The target was a LysR family transcriptional regulator from Pseudomonadota.

Target sequence: MENDPRLSLRLHFDSLTFGRGKADLLQAIAEEGSISAAGRRLGMSYRRAWALVEEMNRHFRAPLVESARGGAGGGGAGLTDLGRAVLGEYRALESLVRGAPQLAALRDMLARK

Starting minibinder sequence: MSIDLGDGTRIEISFGDEPDDDWENVDEENFSPLERFFSRLFGRVAKIIPDEELRGDIDDAMYDLYSEIKRELNQ

Modelled complex:
């Protein structure tokens, strides 16, 4: 079904670029429950992960990531309703592009070498 | 492949094994004073505390504090 699992879909909204990297970060935060653990999973420093979160929170109409107050260790984090929606829409668009028969047809028309 | 929608939105599609570079530099020039302070603080913690697990616990706790302060300052 999937032709190439390494699809890179980047959306450029004025000064915000949103692609697989940011989507993976949101996903990791949702699954790990903290920015620290998410960053470690993705091989990036905490400062970078935090700065990416702040960039996203600034560019959307509401924060995508929020502190999960009272969590164990005092540093929990999770997605807001908007954060889950943004991630969901991006993954849906990614899936739509990955499955497009037009893309497969164009790839078949490329020179073999 | 890049598609310009004409309203400041551009869509870029590629296939490859390179990591997505949307992890590029955040423009720190637009950081608020609070964001600039915490950016420096996270950087210092990374230099002072080599233990990855302890550093992670401290970073997570600092994020909780940062979030509380930001909320009280109406940011």
């Amino acid at each position: 079904m999937e032709n190439d699992p390494r699809l890179s879909l980047r959306l450029h909204f004025d000064s915000l670029t949103f692609g697989r990297g940011k989507a993976d970060l949101l996903q990791a935060i949702a699954e790990e429950g903290s920015i620290s653990a998410a960053g470690r999973r993705l091989g990036m420093s905490y400062r970078r992960a935090w700065a990416l979160v702040e960039e996203m929170n600034r560019h959307f109409r509401a924060p995508l990531v929020e502190s999960a107050r009272g969590g164990a260790g005092g540093g929990g984090a999770g997605l807001t309703d908007l954060g889950r929606a943004v991630l969901g829409e991006y993954r849906a668009l990614e899936s739509l592009v990955r499955g497009a028969p037009q893309l497969a047809a164009l790839r078949d028309m490329l020179a073999r070498k | 492949m890049s598609i310009d929608l004409g309203d400041g939105t551009r869509i870029e599609i590629s296939f490859g094994d390179e990591p997505d570079d949307d992890w590029e530099n955040v423009d720190e020039e637009n950081f608020s004073p609070l964001e600039r302070f915490f950016s420096r603080l996270f950087g210092r913690v990374a230099k002072i505390i080599p233990d990855e697990e302890l550093r992670g616990d401290i970073d997570d706790a600092m994020y909780d504090l940062y979030s509380e302060i930001k909320r009280e300052l109406n940011q």

All structures and binding outcomes here were computed predictions, and none was measured in an experiment.

The modeled complex suggested that D20S with Y63Q, versus the starting design, loosened binding to the target. Binder D20, in a long loop, had formed a salt bridge with target R10 and hydrogen bonds to target S8 and the R20 backbone. Binder Y63, in the second helix, had rested against target I35, W50 and S67. The variant could not be placed reliably on the target, so there were no new contacts to interpret and neither mutation could be blamed alone. The starting sequence remained the working design.

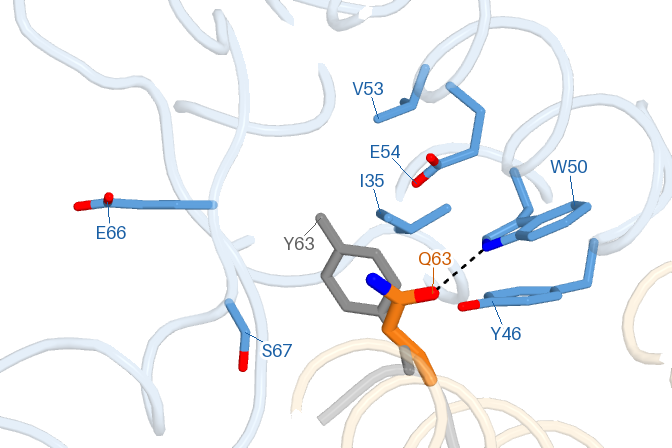
Y63Q near target I35, W50 and S67, with the old side chain in gray, the new one in orange and target residues in blue. Dashes in these pictures mark polar contacts in a single prediction; the description keeps to bonds found in a majority of the models.

The predicted affinity of the Y63M plus K70R variant, set against the working design, came out behind. In the binder's second helix, R70 kept the salt bridge to target E54, while M63 still met target I35 and W50 but no longer S67. That made the missing aromatic ring the likelier cause, although the pairing left room for doubt.

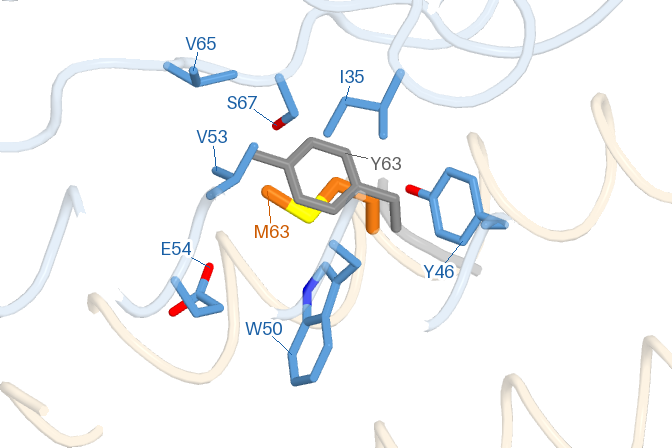
Y63M beside target I35, W50, E54 and S67.

The D57H mutation was predicted to leave affinity for the target unchanged. Binder D57, also in the second helix, had only grazed target G73, and histidine found no lasting partner. There was apparently little to lose here, and the mutation was not kept.

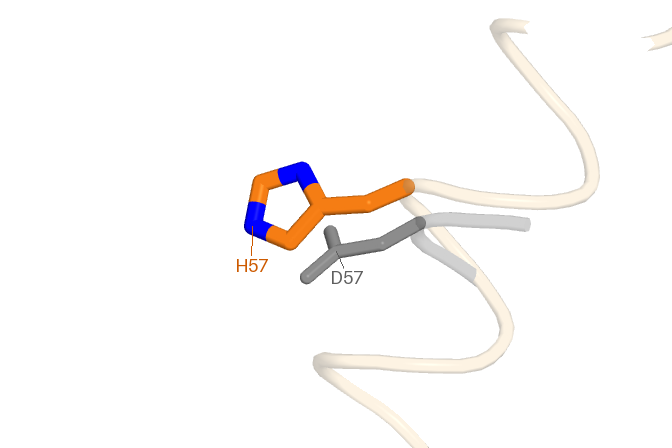
D57H, with no target residue near enough to be drawn.

In the prediction, the S14A plus D20S variant engaged the target about as strongly as the working design did. Binder position 14, in the second strand, hydrogen-bonded to target S8 through its backbone, which alanine did too. Binder S20 gave up the aspartate's salt bridge and hydrogen bonds and merely brushed target R10. Neither mutation was kept, but the tolerance of D20S here pointed to Y63Q as the likelier problem in the first variant.

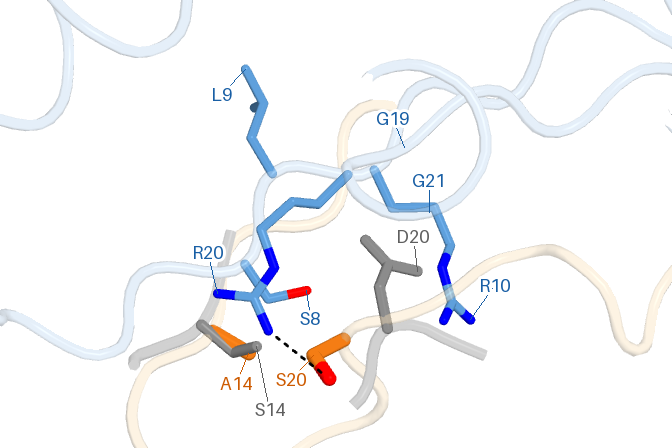
D20S and S14A with target S8, L9, R10 and R20.

The E12V plus E28Q mutant was expected to bind the target much as the working design did. In the binder's second strand, V12 lost a salt bridge to target R10 and a hydrogen bond to target H12, but lay against both residues and preserved the backbone pairing. In the loop, Q28 lost the salt bridge to target R47. New contacts elsewhere, including binder W23 against target L42, may have offset the losses. Both glutamates stayed.

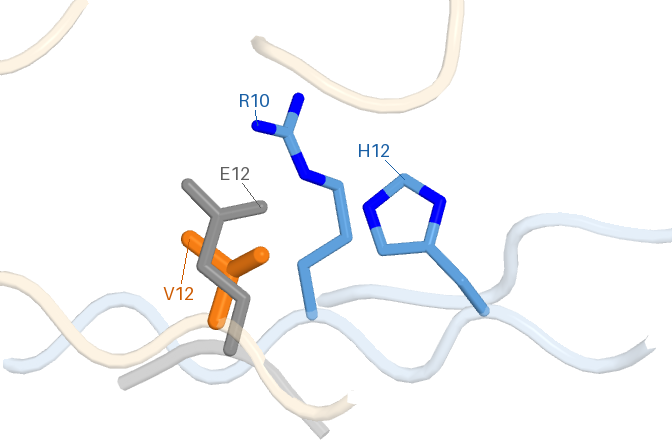
E12V next to target R10 and H12.

The modeled complex suggested that A46E, versus the working design, tightened binding. Binder A46, in the first helix, had made no consistent contact, and the glutamate only just reached target S45. Binder F31 also picked up target A51. A longer, polar side chain may have suited this spot, though such light contacts did not fully explain the gain. A46E was carried forward.

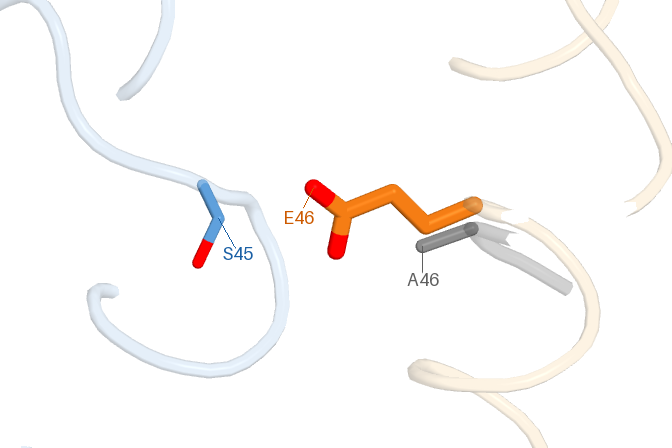
A46E alongside target S45.

The computed affinity of the E35Q variant, set against the updated working design, came out ahead. Binder E35, in the first helix, had leaned on target W50 with its negative charge close to target E54. Glutamine kept the W50 contact and hydrogen-bonded to E54. An amide is about the size of a carboxylate but is neutral and can donate hydrogen bonds, so it plausibly turned a repulsion into an attraction. E35Q joined the working design.

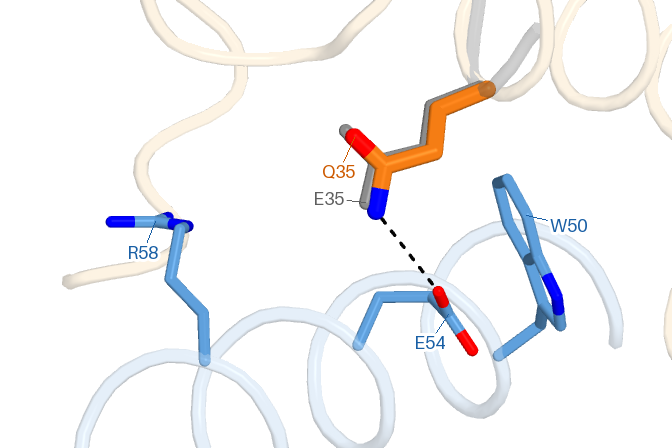
E35Q among target W50, E54 and R58.

The N25D mutation had no clear effect on predicted affinity. Binder N25, in the loop, had no stable partner at this stage, and aspartate only skimmed target E55, an unpromising neighbor for another acid. Elsewhere, target E54 gained a contact with binder F31 and lost its salt bridge to binder K70. The asparagine was retained.

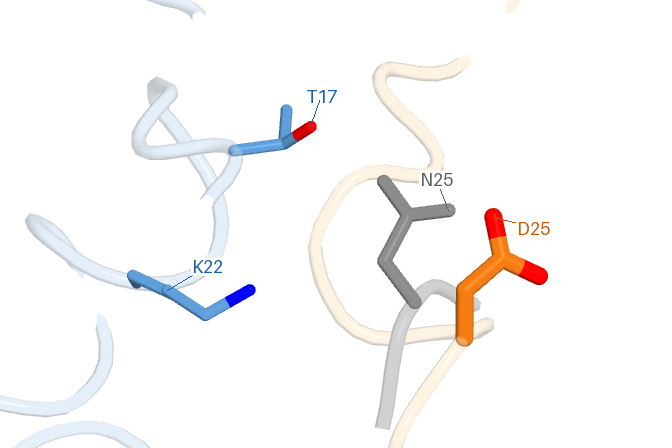
N25D with target T17 and K22.

As modeled, the R10Y plus S39Q variant of the binder engaged the target less strongly than the working design did. Binder Y10, in the second strand, kept its backbone pairing and packing with target H12 and added a hydrogen bond to it. In the first helix, binder S39 had hydrogen-bonded to target R47, whereas Q39 simply lay against R47 and W50. Losing that polar anchoring may have been costly, but new salt bridges appeared elsewhere, and the contacts did not settle which mutation was responsible. Both were dropped.

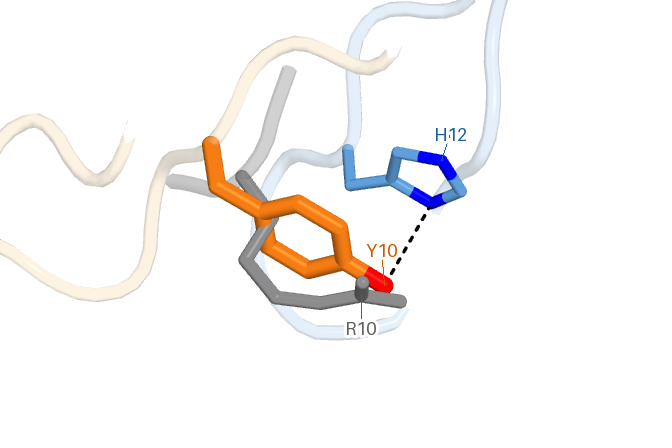
Binder mutation R10Y beside target H12.

The D64V mutant was expected to bind about as well as the working design. Binder D64, in the second helix, had touched target G75 and hydrogen-bonded to its backbone. Valine kept only the packing, while nearby binder D59 and D60 gained hydrogen bonds that may have compensated. D64V was not adopted on this result.

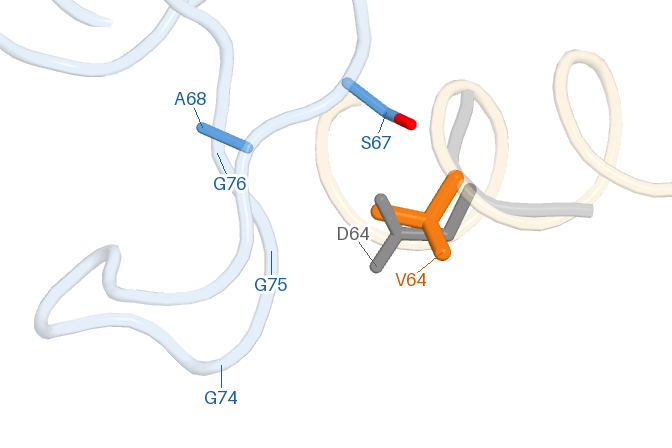
D64V near target S67, A68, G74, G75 and G76.

The modeled complex indicated that W23L with F31W tightened binding relative to the working design. Both positions lay in the binder's long loop. Leucine preserved the tryptophan's contacts with target G21, M44 and L52, along with the backbone hydrogen bond to target R48, so a large ring seemed unnecessary there. Binder W31 covered target W50 and A51 as phenylalanine had, and extended to target R47. The broader ring was a plausible source of the gain, but neither mutation was tested alone. Both were carried forward.

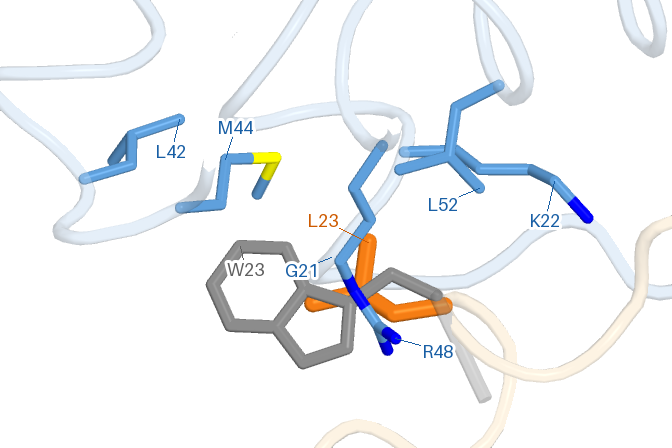
W23L among target G21, M44, R48 and L52.

The predicted affinity of the F15V variant, set against the new working design, came out even. Binder F15, in the second strand, had reached target P5, L7 and L103, while valine reached only L7. The extra hydrophobic reach apparently contributed little, though phenylalanine stayed in place.

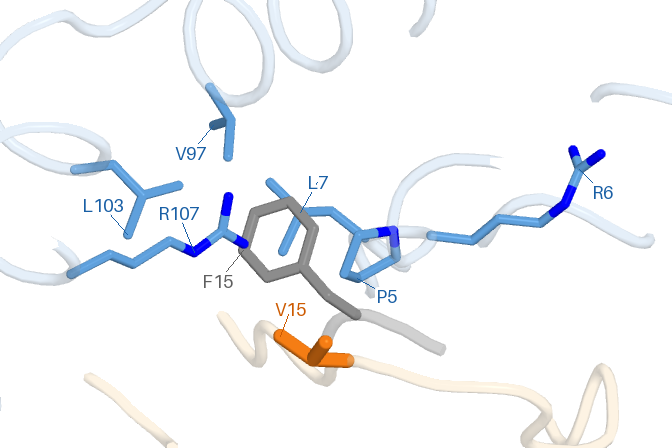
F15V with target P5, L7, V97 and L103.

Together, the D59L and D64V mutations boosted predicted affinity for the target. In the binder's second helix, L59 sat against target Y46 as the aspartate had, and V64 touched target S67 as well as G75. Binder E46 also settled against target S45 and Y46 and hydrogen-bonded to the Y46 backbone. Leucine probably made a better neighbor for an aromatic ring than a carboxylate did. Since D64V alone had been neutral, D59L or the combination seemed responsible, although that earlier test predated W23L and F31W. Both mutations entered the working design.

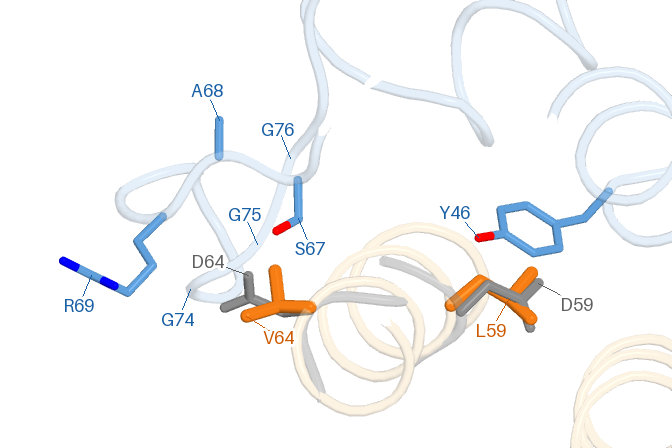
D59L and D64V with target Y46, S67 and G75.

The E12D variant was computed to engage the target about as strongly as the working design did. The shorter acid in the binder's second strand lost its salt bridge to target R10, but kept the backbone pairing, the R10 packing and the hydrogen bond to target H12. As with valine earlier, the salt bridge looked dispensable. E12 was left as it was.

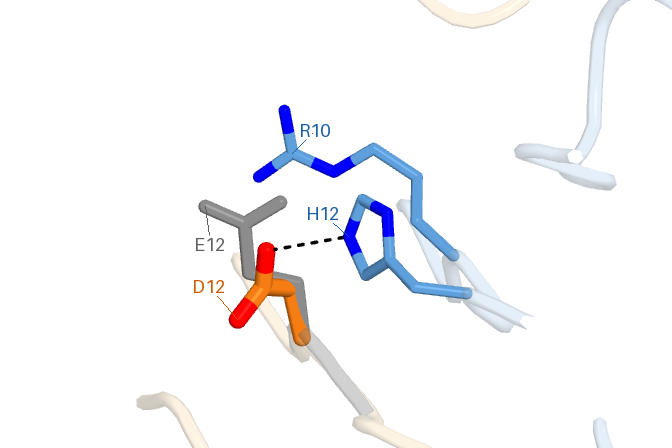
E12D facing target R10 and H12.

The F42Y mutant was predicted to bind much as the working design did. Either ring at this position in the binder's first helix nestled against target Y46 and W50. The added hydroxyl found no hydrogen bond on the target, which probably explained the lack of benefit, and F42 was retained.

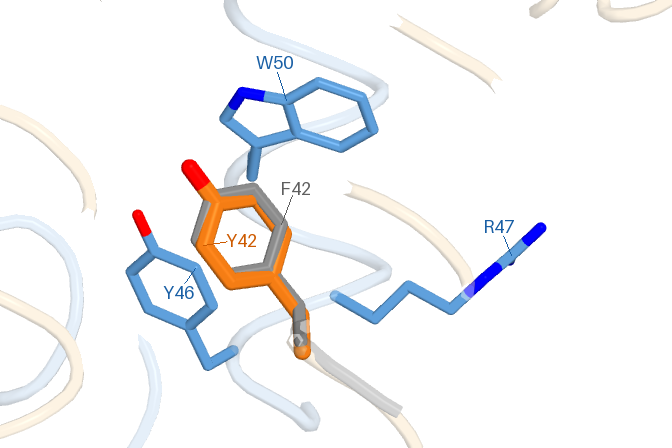
F42Y beside target Y46, R47 and W50.

The modeled complex suggested that Y63M on its own, versus the working design, loosened binding. Binder Y63 had by then spanned target I35, W50, S67 and A77. Methionine held only I35 and W50, and neighboring binder V64 also lost touch with target S67. This isolated a mutation previously paired with K70R and supported the inference that a flexible, narrower side chain could not fill the site as tyrosine did. The tyrosine stayed.

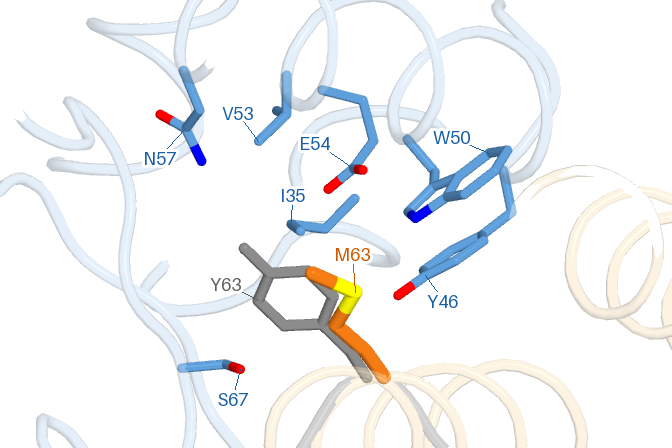
Y63M among target I35, W50, V53 and S67.

The computed affinity of the E24L variant came out level with that of the working design. Binder E24, in the loop, had formed a salt bridge with target R48, which leucine hardly reached. That charge pair seemed to add little, as often happens when water competes for both partners. The mutation was not kept.

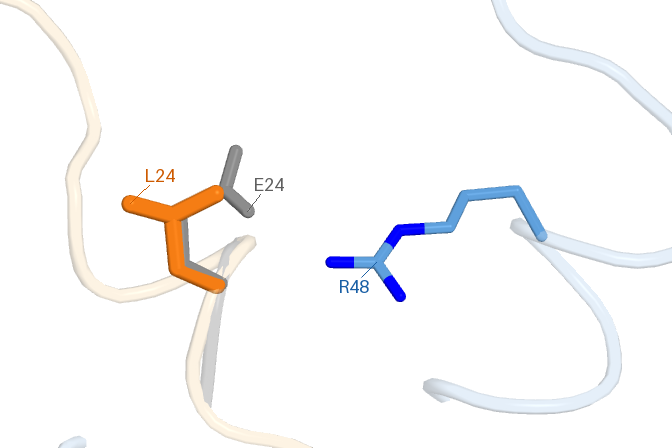
E24L next to target R48.

The T9V mutation left predicted affinity essentially intact. Threonine and valine have nearly the same branched shape, and in the binder's second strand both rested on target F13. The hydroxyl appeared to matter little either way, and T9 remained.

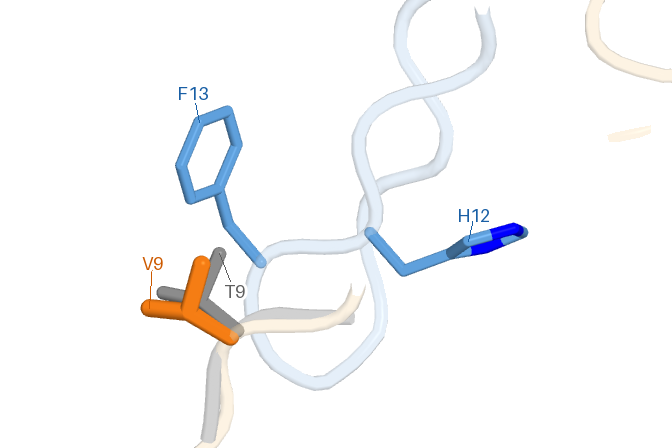
T9V alongside target H12 and F13.

In the model, the E28D variant engaged the target less strongly than the working design did. Binder E28 had reached from the loop to form a salt bridge with target R47, while the shorter aspartate made no persistent contact. Binder N25 also lost its hold on target S15, L16 and T17. E28Q had removed the same salt bridge without a net penalty, albeit alongside E12V in an earlier design, so the wider disturbance of the loop may have mattered more than the bridge itself. E28D was discarded.

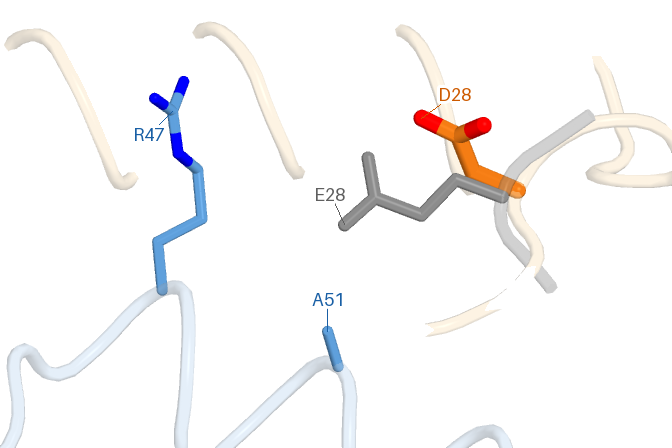
E28D with target R47 and A51.

The best design overall carried W23L, F31W, E35Q, A46E, D59L and D64V, and was predicted to bind far better than the starting design, with a confidently modeled interface.

Final sequence: MSIDLGDGTRIEISFGDEPDDDLENVDEENWSPLQRFFSRLFGRVEKIIPDEELRGDILDAMYVLYSEIKRELNQ

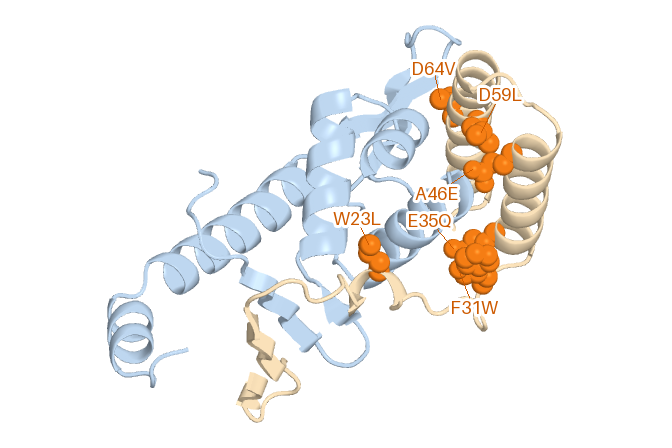
The whole final complex, with the target in pale blue, the binder in pale orange and the side chains that differ from the start as orange spheres.

For this target, the predictions favored a binder that paired a strand with target residues 6 to 14 and covered the helix bearing target Y46, R47 and W50. The pairing, through binder residues 8 to 16, seemed to depend mainly on backbone hydrogen bonds. Side chain changes at binder positions 9, 12, 14 and 15 were tolerated, but no variant carrying them improved predicted binding.

Around target W50, the favored design placed aromatic rings at binder positions 31, 42, 63 and 66, with the clearest evidence for tyrosine at 63. It had a neutral hydrogen bond donor at binder position 35, facing target E54, and a glutamate at binder position 46, within reach of the backbone of target Y46 and R47. Aliphatic side chains suited binder position 23 against target M44 and L52, position 59 against target Y46, and position 64 against target S67 and G75, though these, like W31, were adopted in pairs.

The predictions argued against an acid at binder position 35, a smaller nonaromatic side chain at 63, and shortening the glutamate at 28 to aspartate. They also disfavored changing binder R10 and S39 together to tyrosine and glutamine. Salt bridges from binder positions 12, 20 and 24 appeared expendable, so the predictions put more weight on close packing and compatible charges along the target's Y46 to E54 surface.